A nanobody against a DUF6624 domain-containing protein

The nanobody covers a mostly helical patch, with some adjoining loops, on a DUF6624 domain-containing protein from Streptomycetaceae. This surface mixes nonpolar side chains with acidic and basic ones. All structures and binding effects described here come from computation, not measurement.

Target sequence: MADHVDEGLRTELLARMDRDQQAREALGPAATDEEWARVNAVDADNTPWIMTVIAARGWPGRSLVGDDGATAAWLLVQHAPLEAQLTALPLLASAVAVGDAAFRDFAWLLDRIRMRQQLPQVFGSQFTRDRPSDPWQVYPMEKPEAAVDALRAAIGVDRVDTTRGILNPGT

Starting nanobody: DVQLVESGGGVVQPGGSLRLSCVASGYALSYFDMGWYRQAPGKEREKVAHIFTSGSAYYADSAKGRFTISRDESKNTVYLQMNSLRPEDTAAYYCRASLLGYGVFYWGQGTLVTVSS

The two are predicted to dock like this:
């Protein structure tokens, strides 16, 4: 009984992650208002659903929905409005503390929240650019990059420069 | 740049097996969520299998029990082992890399699988 994943919830999480990713992938290099409207509509549908799940079940961690379902839950919250992210963050933190969610997911959510609050980020996970043609730049960090890389290594994440290179191919 | 090159497609009889390979260059595959997708003529592209950076794998219902996604970090390669192939598995198969949370996606050129008697 305790070993059984809620397969229905896991399946719905994965389906919603797929819709999220499909909408974002459909954004062209010069994304149109219609393409962005589709992304926004998907997020607007996902957000109340995931927050209802969290209210009823707590953070949907590995024990409830498997590793993949837990990753999907994080992604839906990562793309949610700030108020939803603030509500979810302590629950995700508690899940991480007992090994039921990935520390990377907490780190990414924390950095997203801090960026939206105009505070320096901790793990260097967030990148921004002013125009679609501009290179992605790491959002300002609390510590110098070398210290951030040490934090990233401690949670099993590669250096900031690796992400920078992937986001800015050909540079 | 990330480049993905698929291989291993071919013609096989129903019930047969094939192993698809996707070799990446530019960056280690372990940085990406990796997936295999397929597109039959006249149909929309559909996910077949997905492997997260954690190593956890997910399969479409049509692939469960028959297909296995795996990675070999030393060769920077992700595989799709396809067993018990059926005519409806006939499609172009594409490798996809995603840097999850960043909206960044890379696709290979595809490799053709034909299952026919």

Residues are numbered sequentially along each chain, not by an antibody scheme. Substitutions are always in the binder, whose recognition loops are CDR1, CDR2 and CDR3. Each variant is compared with the parent sequence, the best design up to that point.

What happens with Y102L in CDR3?

Result: Predicted affinity falls sharply, and the substitution is dropped. The binder's Tyr102 hydrogen bonds to the target's Trp108 and Ser125 backbone while resting against Ser125, Thr163 and Leu167. Leucine keeps only the Leu167 contact. The site appears to need tyrosine's reach and hydroxyl group, which a shorter, wholly nonpolar side chain cannot supply.

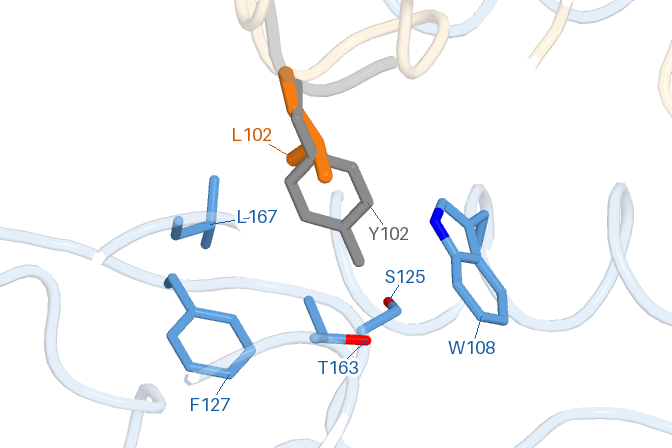
Y102L near target Trp108, Ser125, Thr163 and Leu167, with the old side chain gray, the new one orange and target residues blue. Each close-up shows one of several predicted models, with close polar atoms joined by dashes; the discussion ignores those that don't recur across predictions.

How does Y106D in CDR3 fare?

Result: The calculation strongly disfavors it, so Tyr106 stays. This tyrosine hydrogen bonds to the backbone of the target's Ile166, whereas aspartate makes no lasting contact. Losing the bond may contribute, as may replacing a large ring with a small charged group beside a nonpolar stretch of the target.

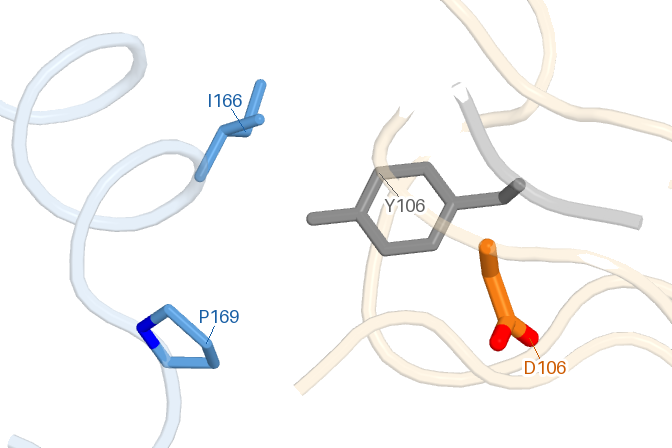
Y106D beside target Ile166 and Pro169.

What is the effect of Y27H in CDR1?

Result: Predicted affinity hardly moves, and the parent is kept. Like tyrosine, histidine lies against the target's Gly165 and Ile166, but it loses the hydrogen bond to the Gly165 backbone. Elsewhere, binder Asp1 loses its bond to target Gly170, and binder Leu100 picks up target Met17. Neither lost bond seems essential.

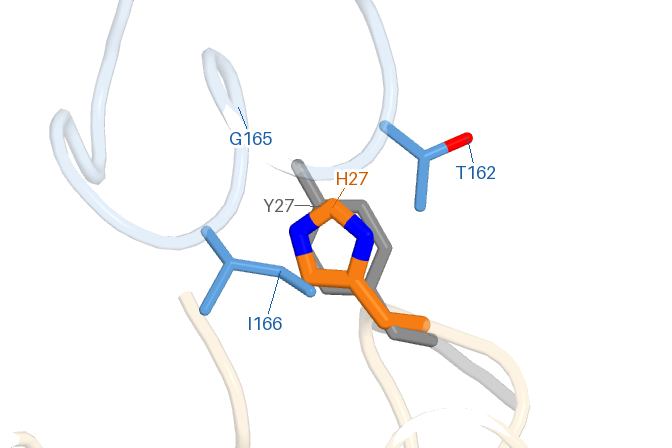
Y27H with target Thr162, Gly165 and Ile166.

What follows from Y27M + L100W + G101N, spanning CDR1 and CDR3?

Result: The combination is predicted to be very damaging and is discarded. The calculation cannot place this variant reliably, so its contacts are unknown. In the parent, binder Leu100 nestles against target Trp74 and Leu75, which binder Gly101 just grazes. Larger residues could crowd this spot, but no single substitution can be blamed.

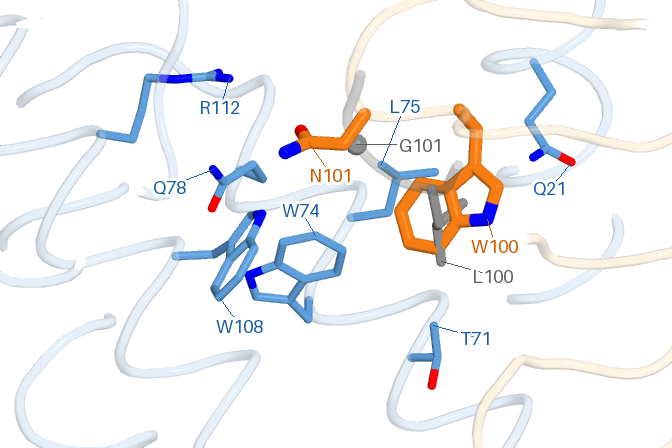
L100W and G101N among target residues including Trp74, Leu75, Trp108 and Arg112.

How does the design respond to S56N + L99F + F105V, in CDR2 and CDR3?

Result: The modelled interaction gets much weaker, and the parent stands. Again there is no trustworthy arrangement of the complex. In the parent, binder Ser56 meets target Asp67, binder Leu99 meets target Ile166, and binder Phe105 covers target Gln21 and Glu25. Valine would offer less surface than that ring, but the three effects cannot be separated.

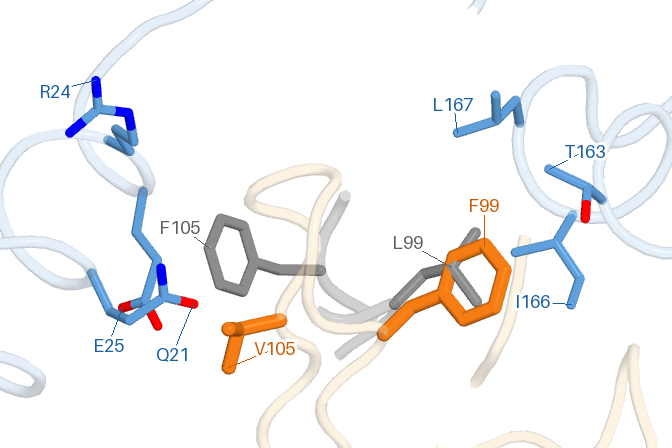
L99F and F105V with target residues including Gln21, Glu25, Ile166 and Leu167.

What does G103D in CDR3 do?

Result: Predicted affinity rises, and this variant becomes the parent. The binder's Gly103 has no persistent partner, while aspartate reaches the target's Arg24 and forms a salt bridge. Pairing with this positive charge is the likely source of the gain. Binder Tyr27 also gains contact with target Thr162, and binder Tyr58 gains a hydrogen bond to target Asp18.

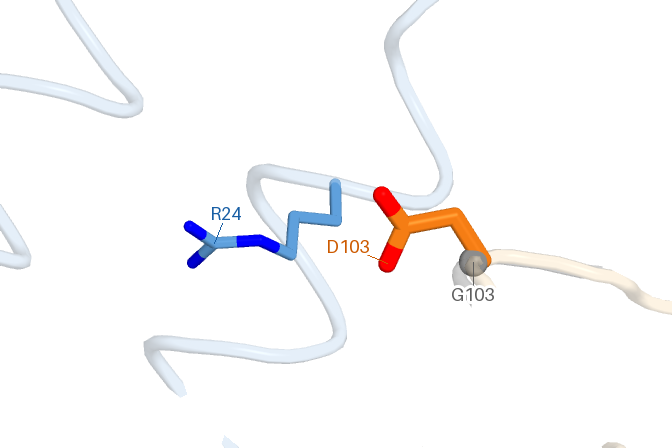
G103D next to target Arg24.

What comes of Y58G in CDR2?

Result: The substitution is predicted to strengthen binding and is carried forward with Asp103. Binder Tyr58 touches target Leu14 and hydrogen bonds to Asp18, while glycine only brushes target Arg10 and Asp68. However, the binder's His50 now settles against target Leu14 and Asp68, hydrogen bonding to the latter. Removing the ring may allow a closer fit nearby that outweighs its own contacts.

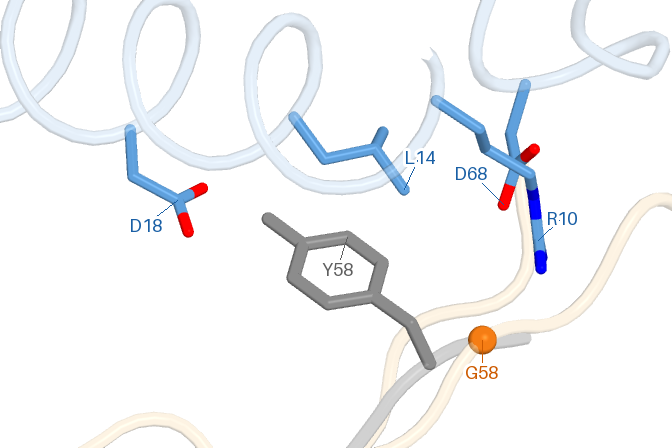
Y58G with target Arg10, Leu14, Asp18 and Asp68.

How does A57T in CDR2 compare?

Result: It is predicted to be tolerated, with no clear gain, and is not adopted here. Binder residue 57 hydrogen bonds to the target's Arg10 through its backbone in both versions. Alanine and threonine offer the same backbone groups, which probably explains the indifference.

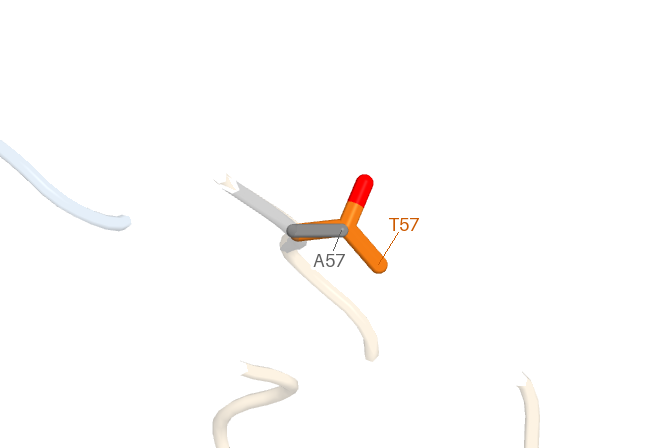
A57T, with no target residue close enough to be drawn.

What happens with S54G + L99V + G101S, in CDR2 and CDR3?

Result: Predicted affinity falls a long way, so the parent is retained. Binder Gly54 loses serine's faint contact with target Asp67, binder Val99 scarcely reaches target Ile166, and binder Ser101 presses against target Trp74. The binder's Leu100 trades target Met17 for Gln21 and loses its backbone hydrogen bond to Arg104. Binder Tyr31 also loses its bond to target Asp158. These changes suggest that the loops sit differently, though the responsible substitution is unknown.

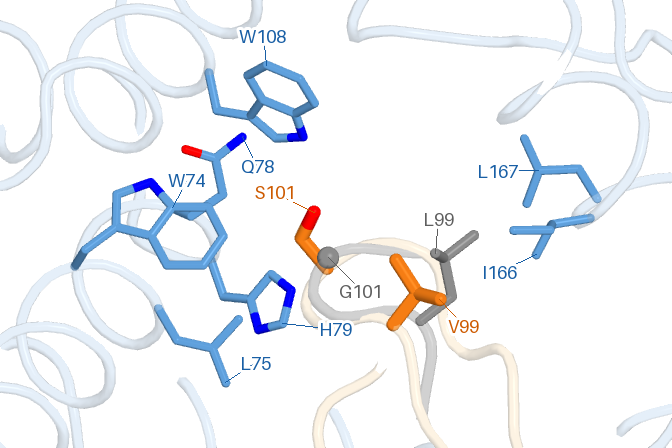
G101S and L99V with target residues including Trp74, Leu75, Ile166 and Leu167.

What is the effect of S98T in CDR3?

Result: The modelled interaction is essentially unchanged, and Ser98 stays. Serine and threonine both make only glancing contact with the target's Gln21, so the added methyl group seems to find nothing useful to touch.

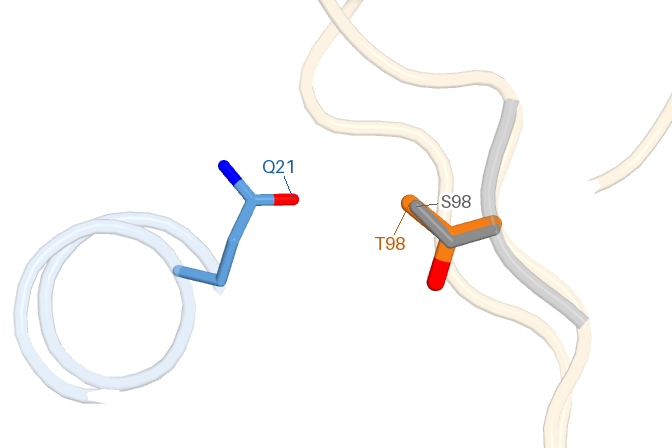
S98T beside target Gln21.

How does F52A + L99I + V104I fare, across CDR2 and CDR3?

Result: This set is strongly disfavored by the calculation and is left behind. The binder's Phe52 lies across target Leu14, Met17, Asp68 and Thr71, and alanine gives up all of these. Binder His50 and Ser56 also lose interactions with target Asp68. Binder Ile99 preserves the contact with target Ile166, and binder Ile104 meets target Leu167 more fully than valine does. The missing ring is the likeliest cause, although it is not tested alone.

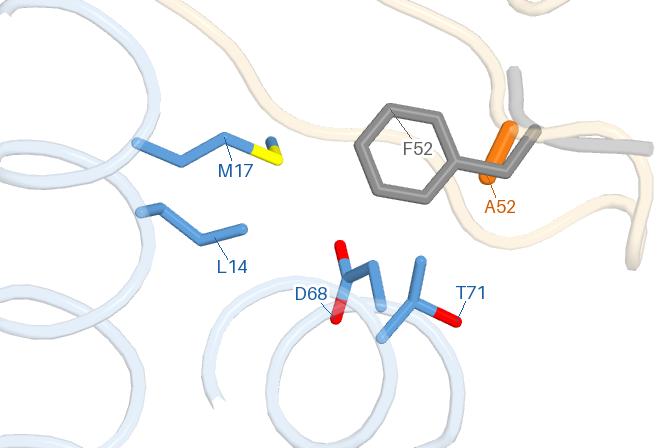
F52A with target Leu14, Met17, Asp68 and Thr71.

What follows from S54Q + A57T + L99F, in CDR2 and CDR3?

Result: The combination is predicted to be advantageous, and all three substitutions enter the parent. Where serine only skims target Asp67, binder Gln54 lies against it and hydrogen bonds to its backbone and to Thr71. Binder Thr57 keeps the backbone bond to target Arg10. Binder Phe99 extends leucine's contact with target Ile166 to Thr163 and Leu167, while binder Leu100 loses target Met17.

Since A57T alone is neutral, Gln54 and Phe99 are the likelier contributors. Phe99 also appears in an earlier, strongly disfavored combination, so a group's outcome need not apply to each member.

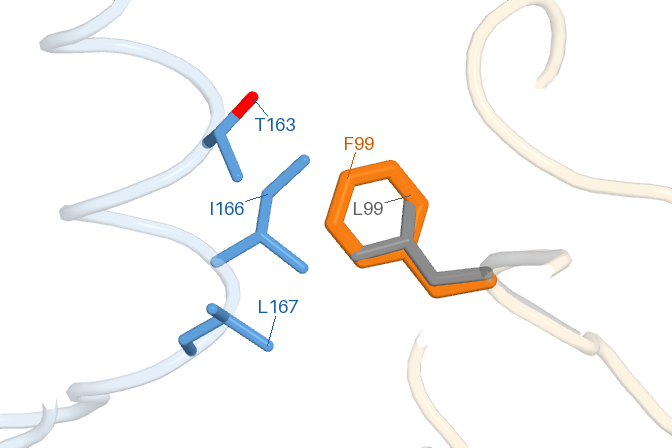
L99F with target Thr163, Ile166 and Leu167.

What does Y27V in CDR1 do?

Result: Predicted affinity stays about level, and the parent keeps Tyr27. Valine loses tyrosine's contacts and backbone hydrogen bonds with the target's Gly165 and Ile166, and binder Asp1 leaves target Pro169. The contacts alone do not explain so little change. Together with Y27H, the result suggests that this part of the interface contributes little.

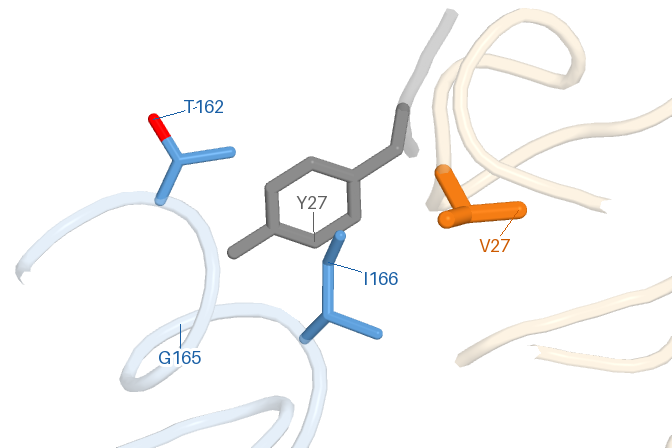
Y27V with target Thr162, Gly165 and Ile166.

What comes of F105E in CDR3?

Result: It is predicted to weaken binding greatly and is rejected. The binder's Phe105 covers target Gln21 and Glu25. Glutamate loses the Gln21 contact and puts a negative charge beside Glu25, which also loses its hydrogen bond from binder Trp107. Repulsion and the missing ring probably outweigh gains elsewhere, including a restored bond from binder Tyr106 to the target's Ile166 backbone.

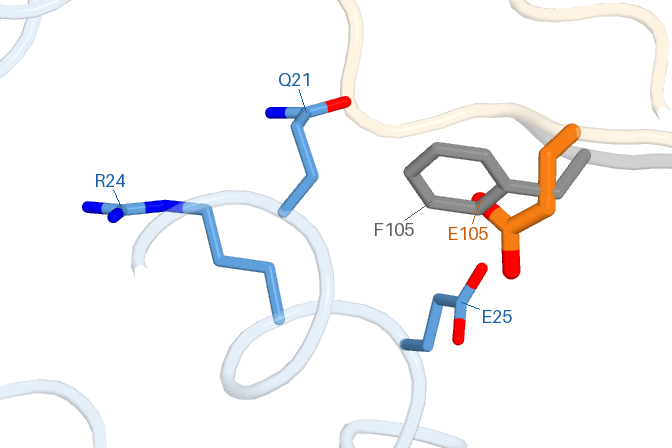
F105E with target Gln21, Arg24 and Glu25.

How does Q54D in CDR2 compare?

Result: The calculation shows no clear preference, and Gln54 remains. Aspartate loses glutamine's hydrogen bonds to target Asp67 and Thr71 and brings a like charge near Asp67. The contacts do not account for this tolerance, though exposure to water could soften the repulsion. The result points toward Phe99 as the source of the earlier combined gain, without proving it.

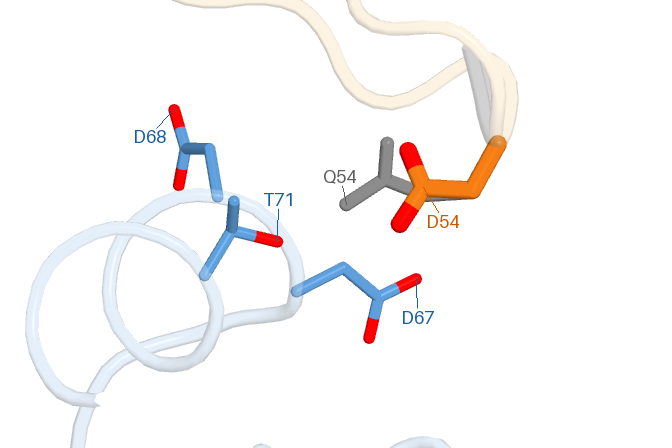
Q54D with target Asp67, Asp68 and Thr71.

The best design overall carries S54Q + A57T + Y58G + L99F + G103D. Its modelled interaction is much stronger than that of the starting nanobody, and its interface is predicted with confidence.

Final nanobody: DVQLVESGGGVVQPGGSLRLSCVASGYALSYFDMGWYRQAPGKEREKVAHIFTQGSTGYADSAKGRFTISRDESKNTVYLQMNSLRPEDTAAYYCRASFLGYDVFYWGQGTLVTVSS

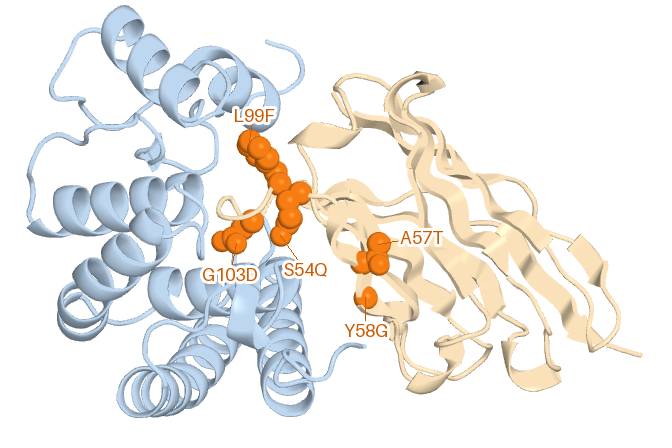
The whole final complex, with the target pale blue, the binder pale orange and side chains that differ from the start as orange spheres.

For this target, the predictions favor an interface built largely on CDR3. They favor tyrosine at binder position 102 to reach target Trp108 and Ser125, aspartate at 103 to pair with target Arg24, and phenylalanine at 105 over target Gln21 and Glu25. Tyrosine is also preferred to aspartate at binder position 106, although its hydrogen bond is absent from the final model.

With less certainty, because the evidence comes from combinations, they favor binder Phe99 against target Thr163, Ile166 and Leu167, binder Leu100 and Gly101 beside target Trp74 and Leu75, and binder Phe52 over target Leu14 and Met17. Glycine is favored over tyrosine at binder position 58, apparently letting binder His50 reach target Asp68. Binder positions 27, 54, 57 and 98 tolerate the single substitutions tried.

The predictions argue against shrinking the rings at binder positions 102 and probably 52, and against acidic side chains at 105 and 106. Negative charge is favored opposite the target's Arg24 but disfavored beside its neighbor, Glu25.